# An antibody Fv against a bacterial HIT domain-containing protein

The target was a bacterial HIT domain-containing protein: MPIDATLPYDDANIFARILRGEIPCTRVYEDDHALAFNDINPQAPHHVLVIPTGRYVSWDDFSANASDAEISGFVRAVGAVARAAGLVEPGYRLLANVGGDAHQEVPHLHVHIFGGRPLGPMLAR

The starting VH and VL, each numbered sequentially, were: VH: QVQLVQSGSELKKPGASVKVSCKASGYTSPNYVDNWVRQAPGQGLEWMGWINSDNGKPTYAQGFTGRFVFSLDTSVSTAYLQISSLKAEDTAVYYCARFTIIGAGSWEGYLIEIVWGQGTTVTVSS VL: DIQMTQSPSTLSASVGDRVTITCRASQSISNLLAWYQQKPGKAPKLLIYKASNLQSGVPSRFSGSGSGTEFTLTISSLQPDDFATYYCQQDYGISKTFGQGTKLEIK

All structures and binding effects described here were computed, and none was measured.

## Trial 1

VH Asp54Gln, Gly56Arg, Ile101Leu and Gly109Asp were predicted to stabilize the complex, and the variant became the template. In CDR-H2, Gln54 traded a salt bridge with target Arg27 for a hydrogen bond to its backbone, while still packing against it. In CDR-H3, Leu101 kept target Pro24 and reached Ile40 instead of Ile23. VH Arg56 and Asp109 made no lasting contact, and no single mutation could be credited.

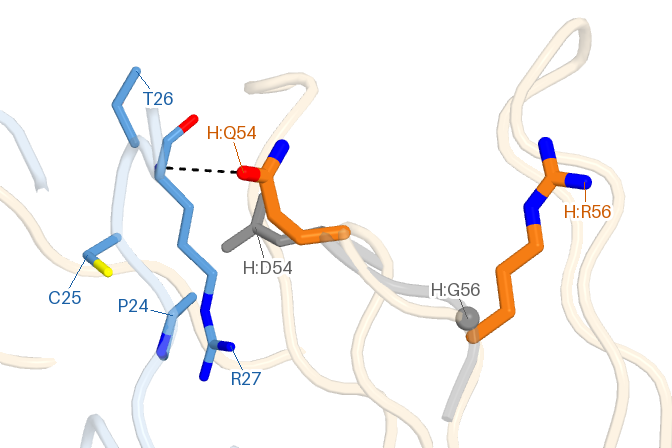
VH Asp54Gln and Gly56Arg near target Pro24 to Arg27, with old side chains gray, new ones orange and target residues blue. In every panel, a dashed line is a polar contact in that particular model; a bond that most other predictions lack is treated as absent in the text.

## Trial 2

VH Tyr32Arg, Leu101Ala, Ser106Val and Trp107Tyr gave a large predicted loss. VH Trp107 had filled a mostly hydrophobic pocket formed by target Ile14, Phe15, Ile18, Phe37, Ile40, Leu49 and Val106, and hydrogen-bonded to Asp39. Here the tyrosine only grazed target Gln43 and Glu105, and VH Ala101 lost contact. Emptying the pocket was probably costly, though tyrosine alone need not have caused it.

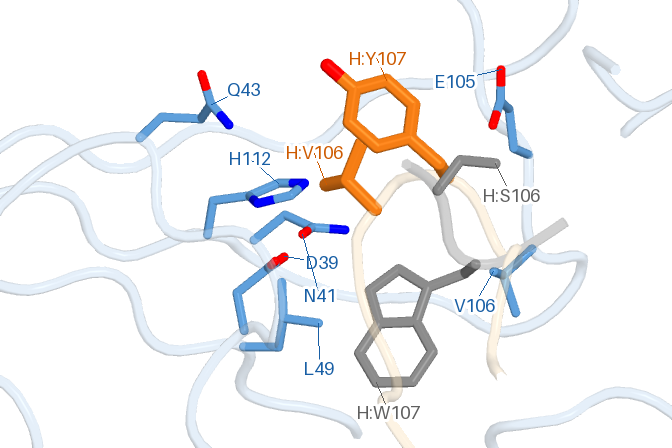
VH Trp107Tyr and Ser106Val with target Asp39, Gln43, Leu49 and Glu105.

## Trial 3

VH Asn31Ser with VL Asp91Tyr was predicted to be harmless but no improvement, so the template stayed. In CDR-H1, serine kept the hydrogen bond to target Thr26 and added one to the Cys25 backbone. In CDR-L3, tyrosine gave up a salt bridge with target Arg17 but removed a negative charge near Glu22. These effects may have offset each other.

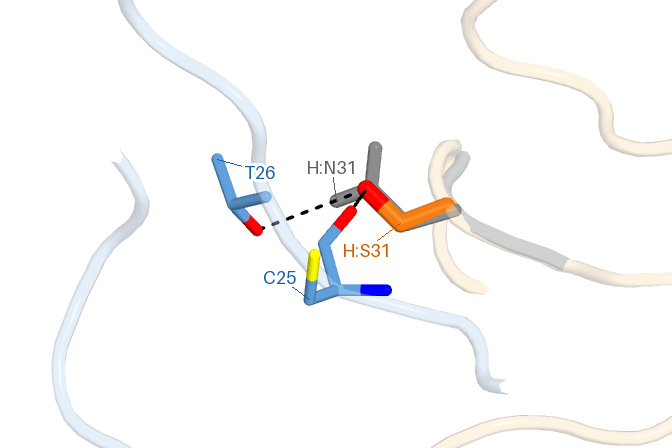
VH Asn31Ser beside target Cys25 and Thr26.

## Trial 4

The calculation disfavored VH Gln54Tyr, Leu101Val and Tyr110Thr with VL Leu32Tyr. VH Tyr54 lost the hydrogen bond to the target Arg27 backbone, and Val101 no longer reached target Ile40. VH Thr110 touched that isoleucine, but gave up the tyrosine's packing on target Ile14 and hydrogen bond to Arg17. Closer packing of VL Tyr32 on target Ala12 apparently could not compensate.

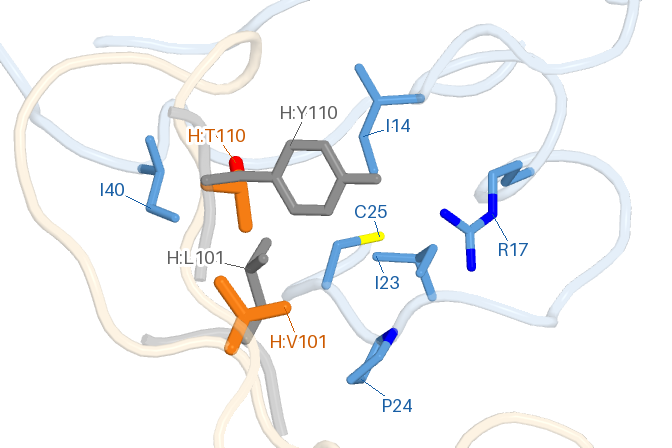
VH Leu101Val and Tyr110Thr with target Ile14, Arg17, Pro24 and Ile40.

## Trial 5

VH Asn55Thr and Gly103Ser were expected to enhance affinity, and both entered the template. Each turned a marginal contact into a definite one: Thr55 packed against target Arg27, and the Ser103 hydroxyl bonded to the backbone of target Ile40. Together they seem to have outweighed the loss of a hydrogen bond from VH Trp50 to the target Gly21 backbone.

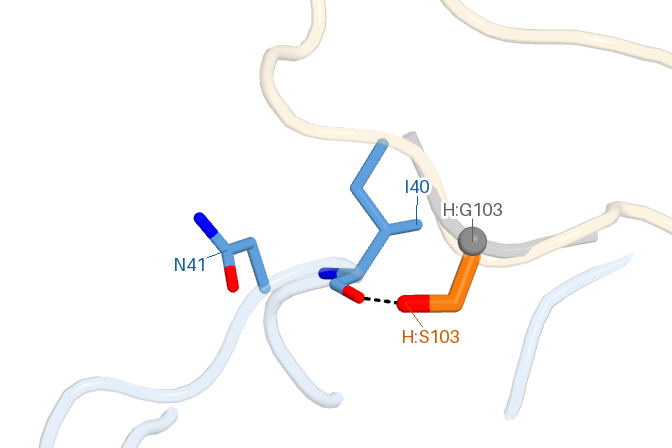
VH Gly103Ser beside target Ile40 and Asn41.

## Trial 6

VH Trp50Asn, Thr55Glu, Ser103Ile and Gly105Thr were predicted to destabilize the complex severely. The broad Trp50 ring had covered target Arg20, Gly21 and Glu22, which asparagine left bare. VH Ile103 and Thr105 lost the hydrogen bonds to target Ile40 and Asn41, respectively. VH Glu55 gained a salt bridge with target Arg27, but also sat near the like-charged Glu30.

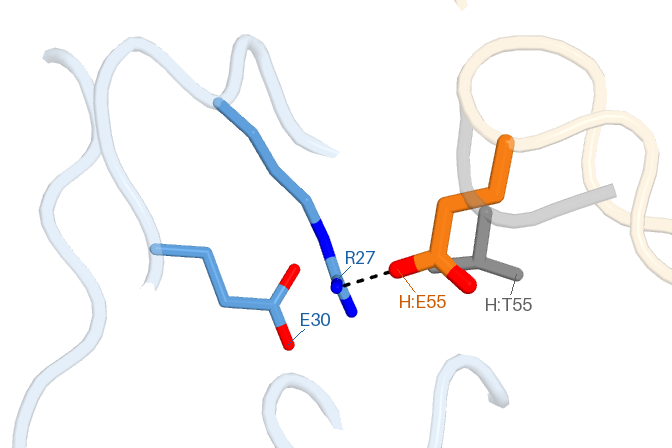
VH Thr55Glu with target Arg27 and Glu30.

## Trial 7

VH Asn31Thr, Asn52Trp, Gly105Ala and Ser106Arg were strongly disfavored by the calculation. The variant could not be placed reliably on the target, so its contacts were unknown. In the template, VH Asn52 had hydrogen-bonded to the target Gly21 backbone, a close approach that a bulky tryptophan might not allow.

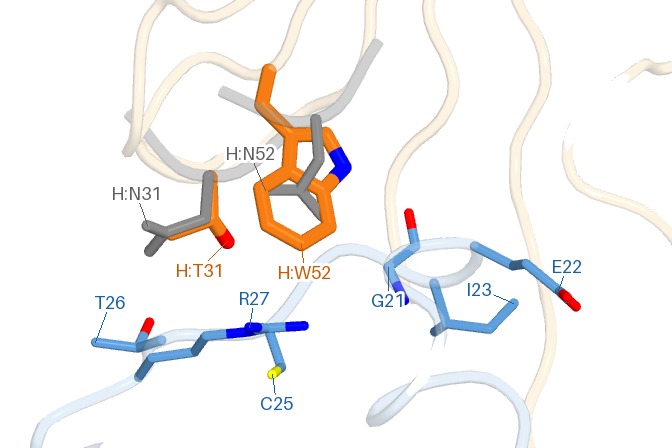
VH Asn31Thr and Asn52Trp with target Gly21, Cys25 and Thr26.

## Trial 8

VH Val33His, Ala104Leu, Gly105Ser and Trp107Ile were expected to reduce affinity sharply. No trustworthy binding mode emerged, leaving the cause uncertain. VH Val33 had rested on target Glu22, Ile23 and Pro24, where histidine would be larger and more polar. Isoleucine at VH 107 would lack both tryptophan's reach and its donor for target Asp39.

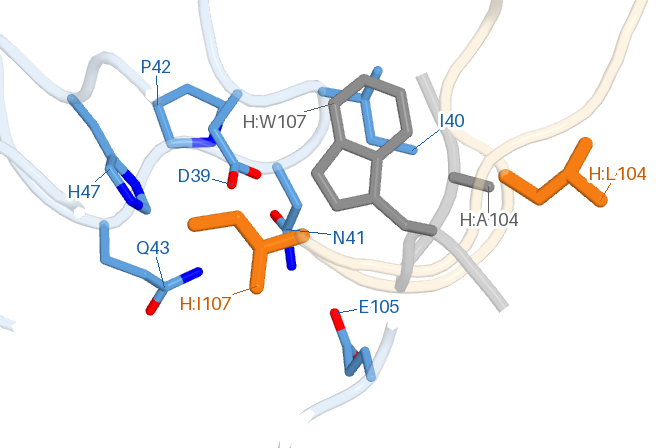
VH Trp107Ile and Ala104Leu, laid onto the template's pose, near target Asp39, Ile40 and Asn41.

## Trial 9

VH Val33Ile and Thr100Ser were predicted to be harmful. Ile33 touched the same target residues as valine, and Ser100 remained marginal, so their own contacts explained little. Elsewhere, VH Asn31 and Phe99 gained packing, but Asn52 and Ile112 lost some and Tyr110 lost its hydrogen bond to target Arg17, suggesting a small shift across the interface.

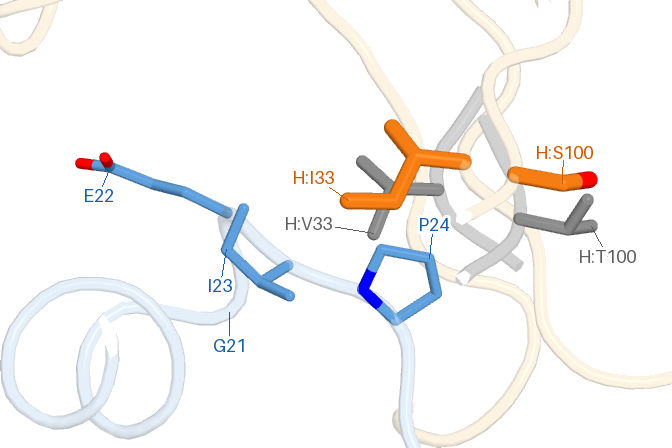
VH Val33Ile and Thr100Ser with target Glu22, Ile23 and Pro24.

## Trial 10

VH Asn52Gly, Ser103Arg and Ile112Ser with VL Asp91Glu produced a large predicted loss. VH positions 52 and 103 lost their hydrogen bonds to the target backbone at Gly21 and Ile40, and VH Ser112 left target Ile23. VL Glu91 kept the charge but not the salt bridge with target Arg17, a reminder that such pairs also depend on geometry.

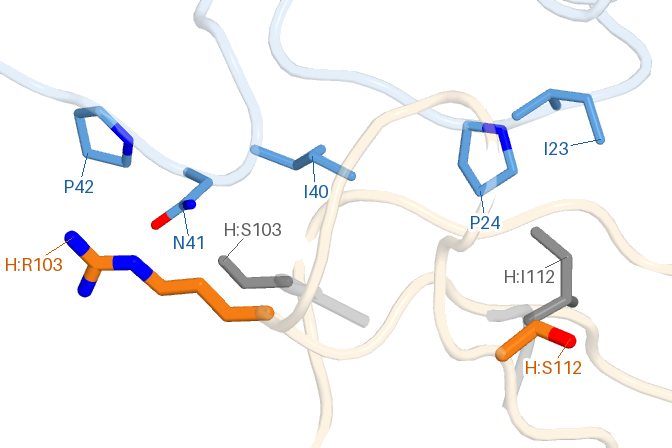
VH Ser103Arg and Ile112Ser with target Ile23, Pro24 and Ile40.

## Trial 11

VH Asn31Arg and Trp107Phe with VL Leu32Asp and Asp91Ile were predicted to be very harmful. VH Phe107 occupied most of the pocket but had no donor for target Asp39, and VH Tyr110 lost its bond to target Arg17. However, VH Arg31 preserved the old contacts and VL Asp32 took over the salt bridge from position 91, so the contacts only partly explained the size of the effect.

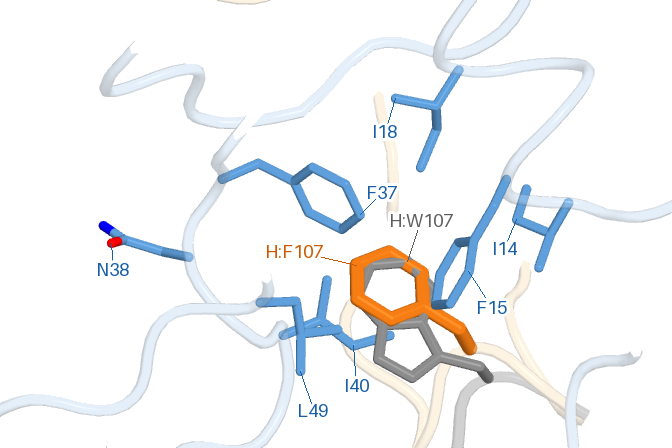
VH Trp107Phe among target Ile14, Phe15, Ile18, Phe37, Ile40 and Leu49.

## Trial 12

The calculation disfavored VH Asn31Trp, Phe99Ile, Gly105Gln and Glu108Ile. Trp31 still packed on target Cys25 and Thr26 but lost the hydrogen bond to the latter, and VH Thr55 slipped off target Arg27. VH Gln105 kept the backbone bond to target Asn41. New packing by VH Ile99 on target Pro24 and VH Ile108 on target Glu105 was apparently insufficient.

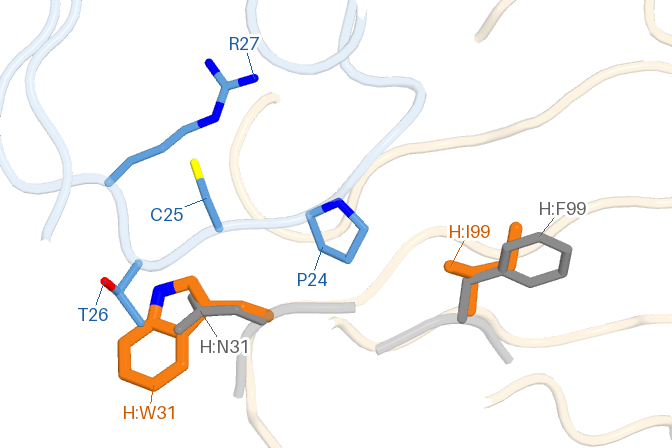
VH Asn31Trp and Phe99Ile with target Pro24, Cys25 and Thr26.

## Trial 13

VH Trp50His, Gln54Asp, Leu101Val and Trp107Tyr were expected to reduce affinity. This time Tyr107 stayed in the pocket, bonding to the target Asn38 backbone instead of Asp39, and VH Val101 kept its contacts. VH Asp54 regained the salt bridge with target Arg27 at the expense of the backbone bond. The smaller VH His50 covered only target Glu22, and VH Tyr110 lost its bond to target Arg17, both plausible costs.

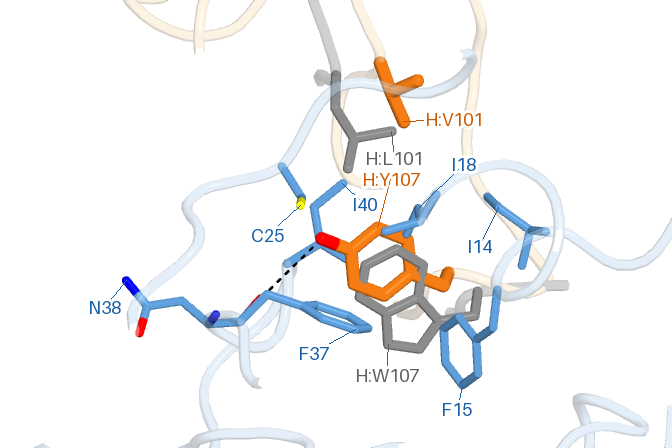
VH Trp107Tyr and Leu101Val with target Ile14, Phe37, Asn38 and Ile40.

## Trial 14

VH Tyr32Leu, Val33Tyr, Trp50Asp and Asn52Tyr were predicted to destabilize the complex greatly. The pose was too uncertain to read contacts from. Two new rings may have crowded the target's Gly21 to Pro24 loop, while VH Asp50 would have put a negative charge where tryptophan had packed on target Glu22.

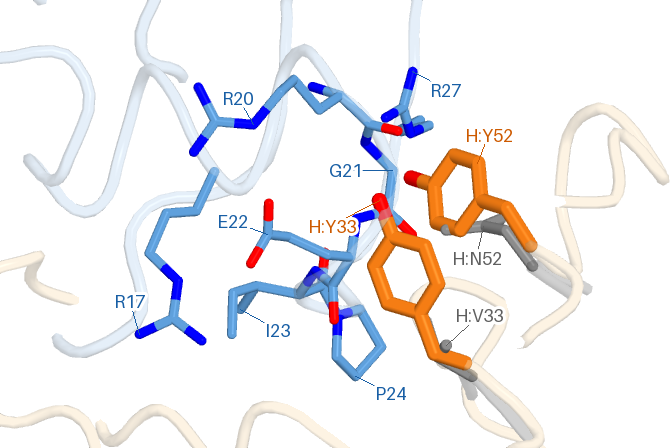
VH Val33Tyr and Asn52Tyr, laid onto the template's pose, near target Gly21 to Pro24.

## Trial 15

VH Phe99Leu, Ile102Leu, Gly105Pro and Glu108Ser gave a predicted gain and were carried into the template. Leu99 packed on target Pro24, while Leu102 only brushed target Ile40. VH Ser108 replaced an acid with a hydroxyl that bonded to target Glu105. VH Pro105 kept the backbone bond to target Asn41 and may have stiffened CDR-H3. VH Ala104 also settled on target Ile40 and VL Tyr49 bonded to target Arg17, although some packing was lost elsewhere.

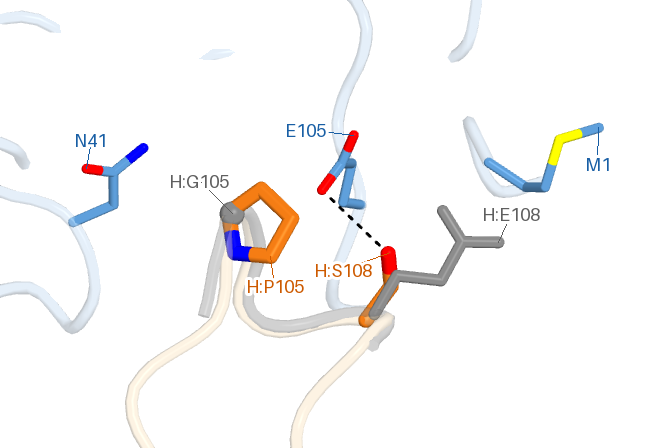
VH Glu108Ser and Gly105Pro with target Met1, Asn41 and Glu105.

## Trial 16

VH Thr55Ser, Leu101Met and Ser108Ile with VL Asp91Gly were disfavored by the calculation. VH Met101 added packing on target Ile23, but VH Ile108 could not hydrogen-bond to target Glu105, and VH Ser55 lost its slight contact with target Arg27. Target Arg17 lost both VL Asp91 and VL Tyr49 as partners. The polar losses probably outweighed the extra packing.

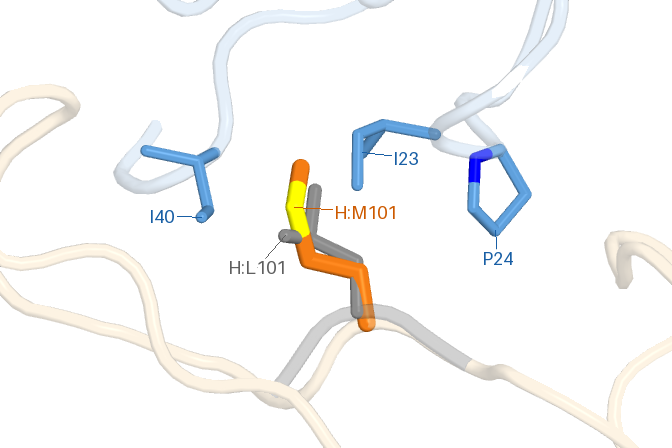
VH Leu101Met with target Ile23, Pro24 and Ile40.

## The final design and the target's preferences

The best design came from trial 15 and combined the mutations of trials 1, 5 and 15, all in VH. The calculation favored it strongly over the start and modelled its interface with confidence.

Its sequences were: VH: QVQLVQSGSELKKPGASVKVSCKASGYTSPNYVDNWVRQAPGQGLEWMGWINSQTRKPTYAQGFTGRFVFSLDTSVSTAYLQISSLKAEDTAVYYCARLTLLSAPSWSDYLIEIVWGQGTTVTVSS VL: DIQMTQSPSTLSASVGDRVTITCRASQSISNLLAWYQQKPGKAPKLLIYKASNLQSGVPSRFSGSGSGTEFTLTISSLQPDDFATYYCQQDYGISKTFGQGTKLEIK

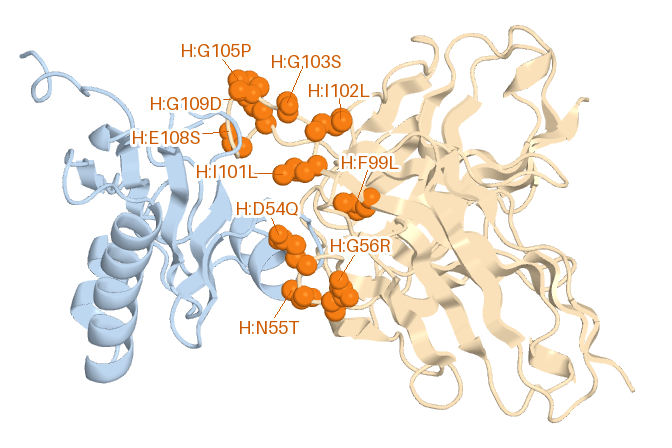
The final complex, with the target pale blue, the binder pale orange and side chains that differ from the start as orange spheres.

The predictions favored tryptophan at VH 107, filling the target's hydrophobic pocket while bonding to Asp39. Around it they favored leucines at VH 99 and 101 against target Pro24 and Ile40, proline at VH 105 beside target Asn41, and serines at VH 103 and 108, which had brought hydrogen bonds to target Ile40 and Glu105.

Along target Gly21 to Arg27, the preferred VH residues were a compact Val33, a broad Trp50 and neutral hydrogen-bonding side chains at 31, 52 and 54. Target Arg17 was held by VH Tyr110, VL Tyr49 and VL Asp91, though the aspartate appeared replaceable in one pairing.

Variants that shrank VH Trp50 or Trp107, enlarged VH Val33 or Asn52, or traded hydrogen bonds for hydrophobic bulk were disfavored, and new salt bridges did not rescue them. Because mutations always came in groups, these preferences remain inferences about individual positions.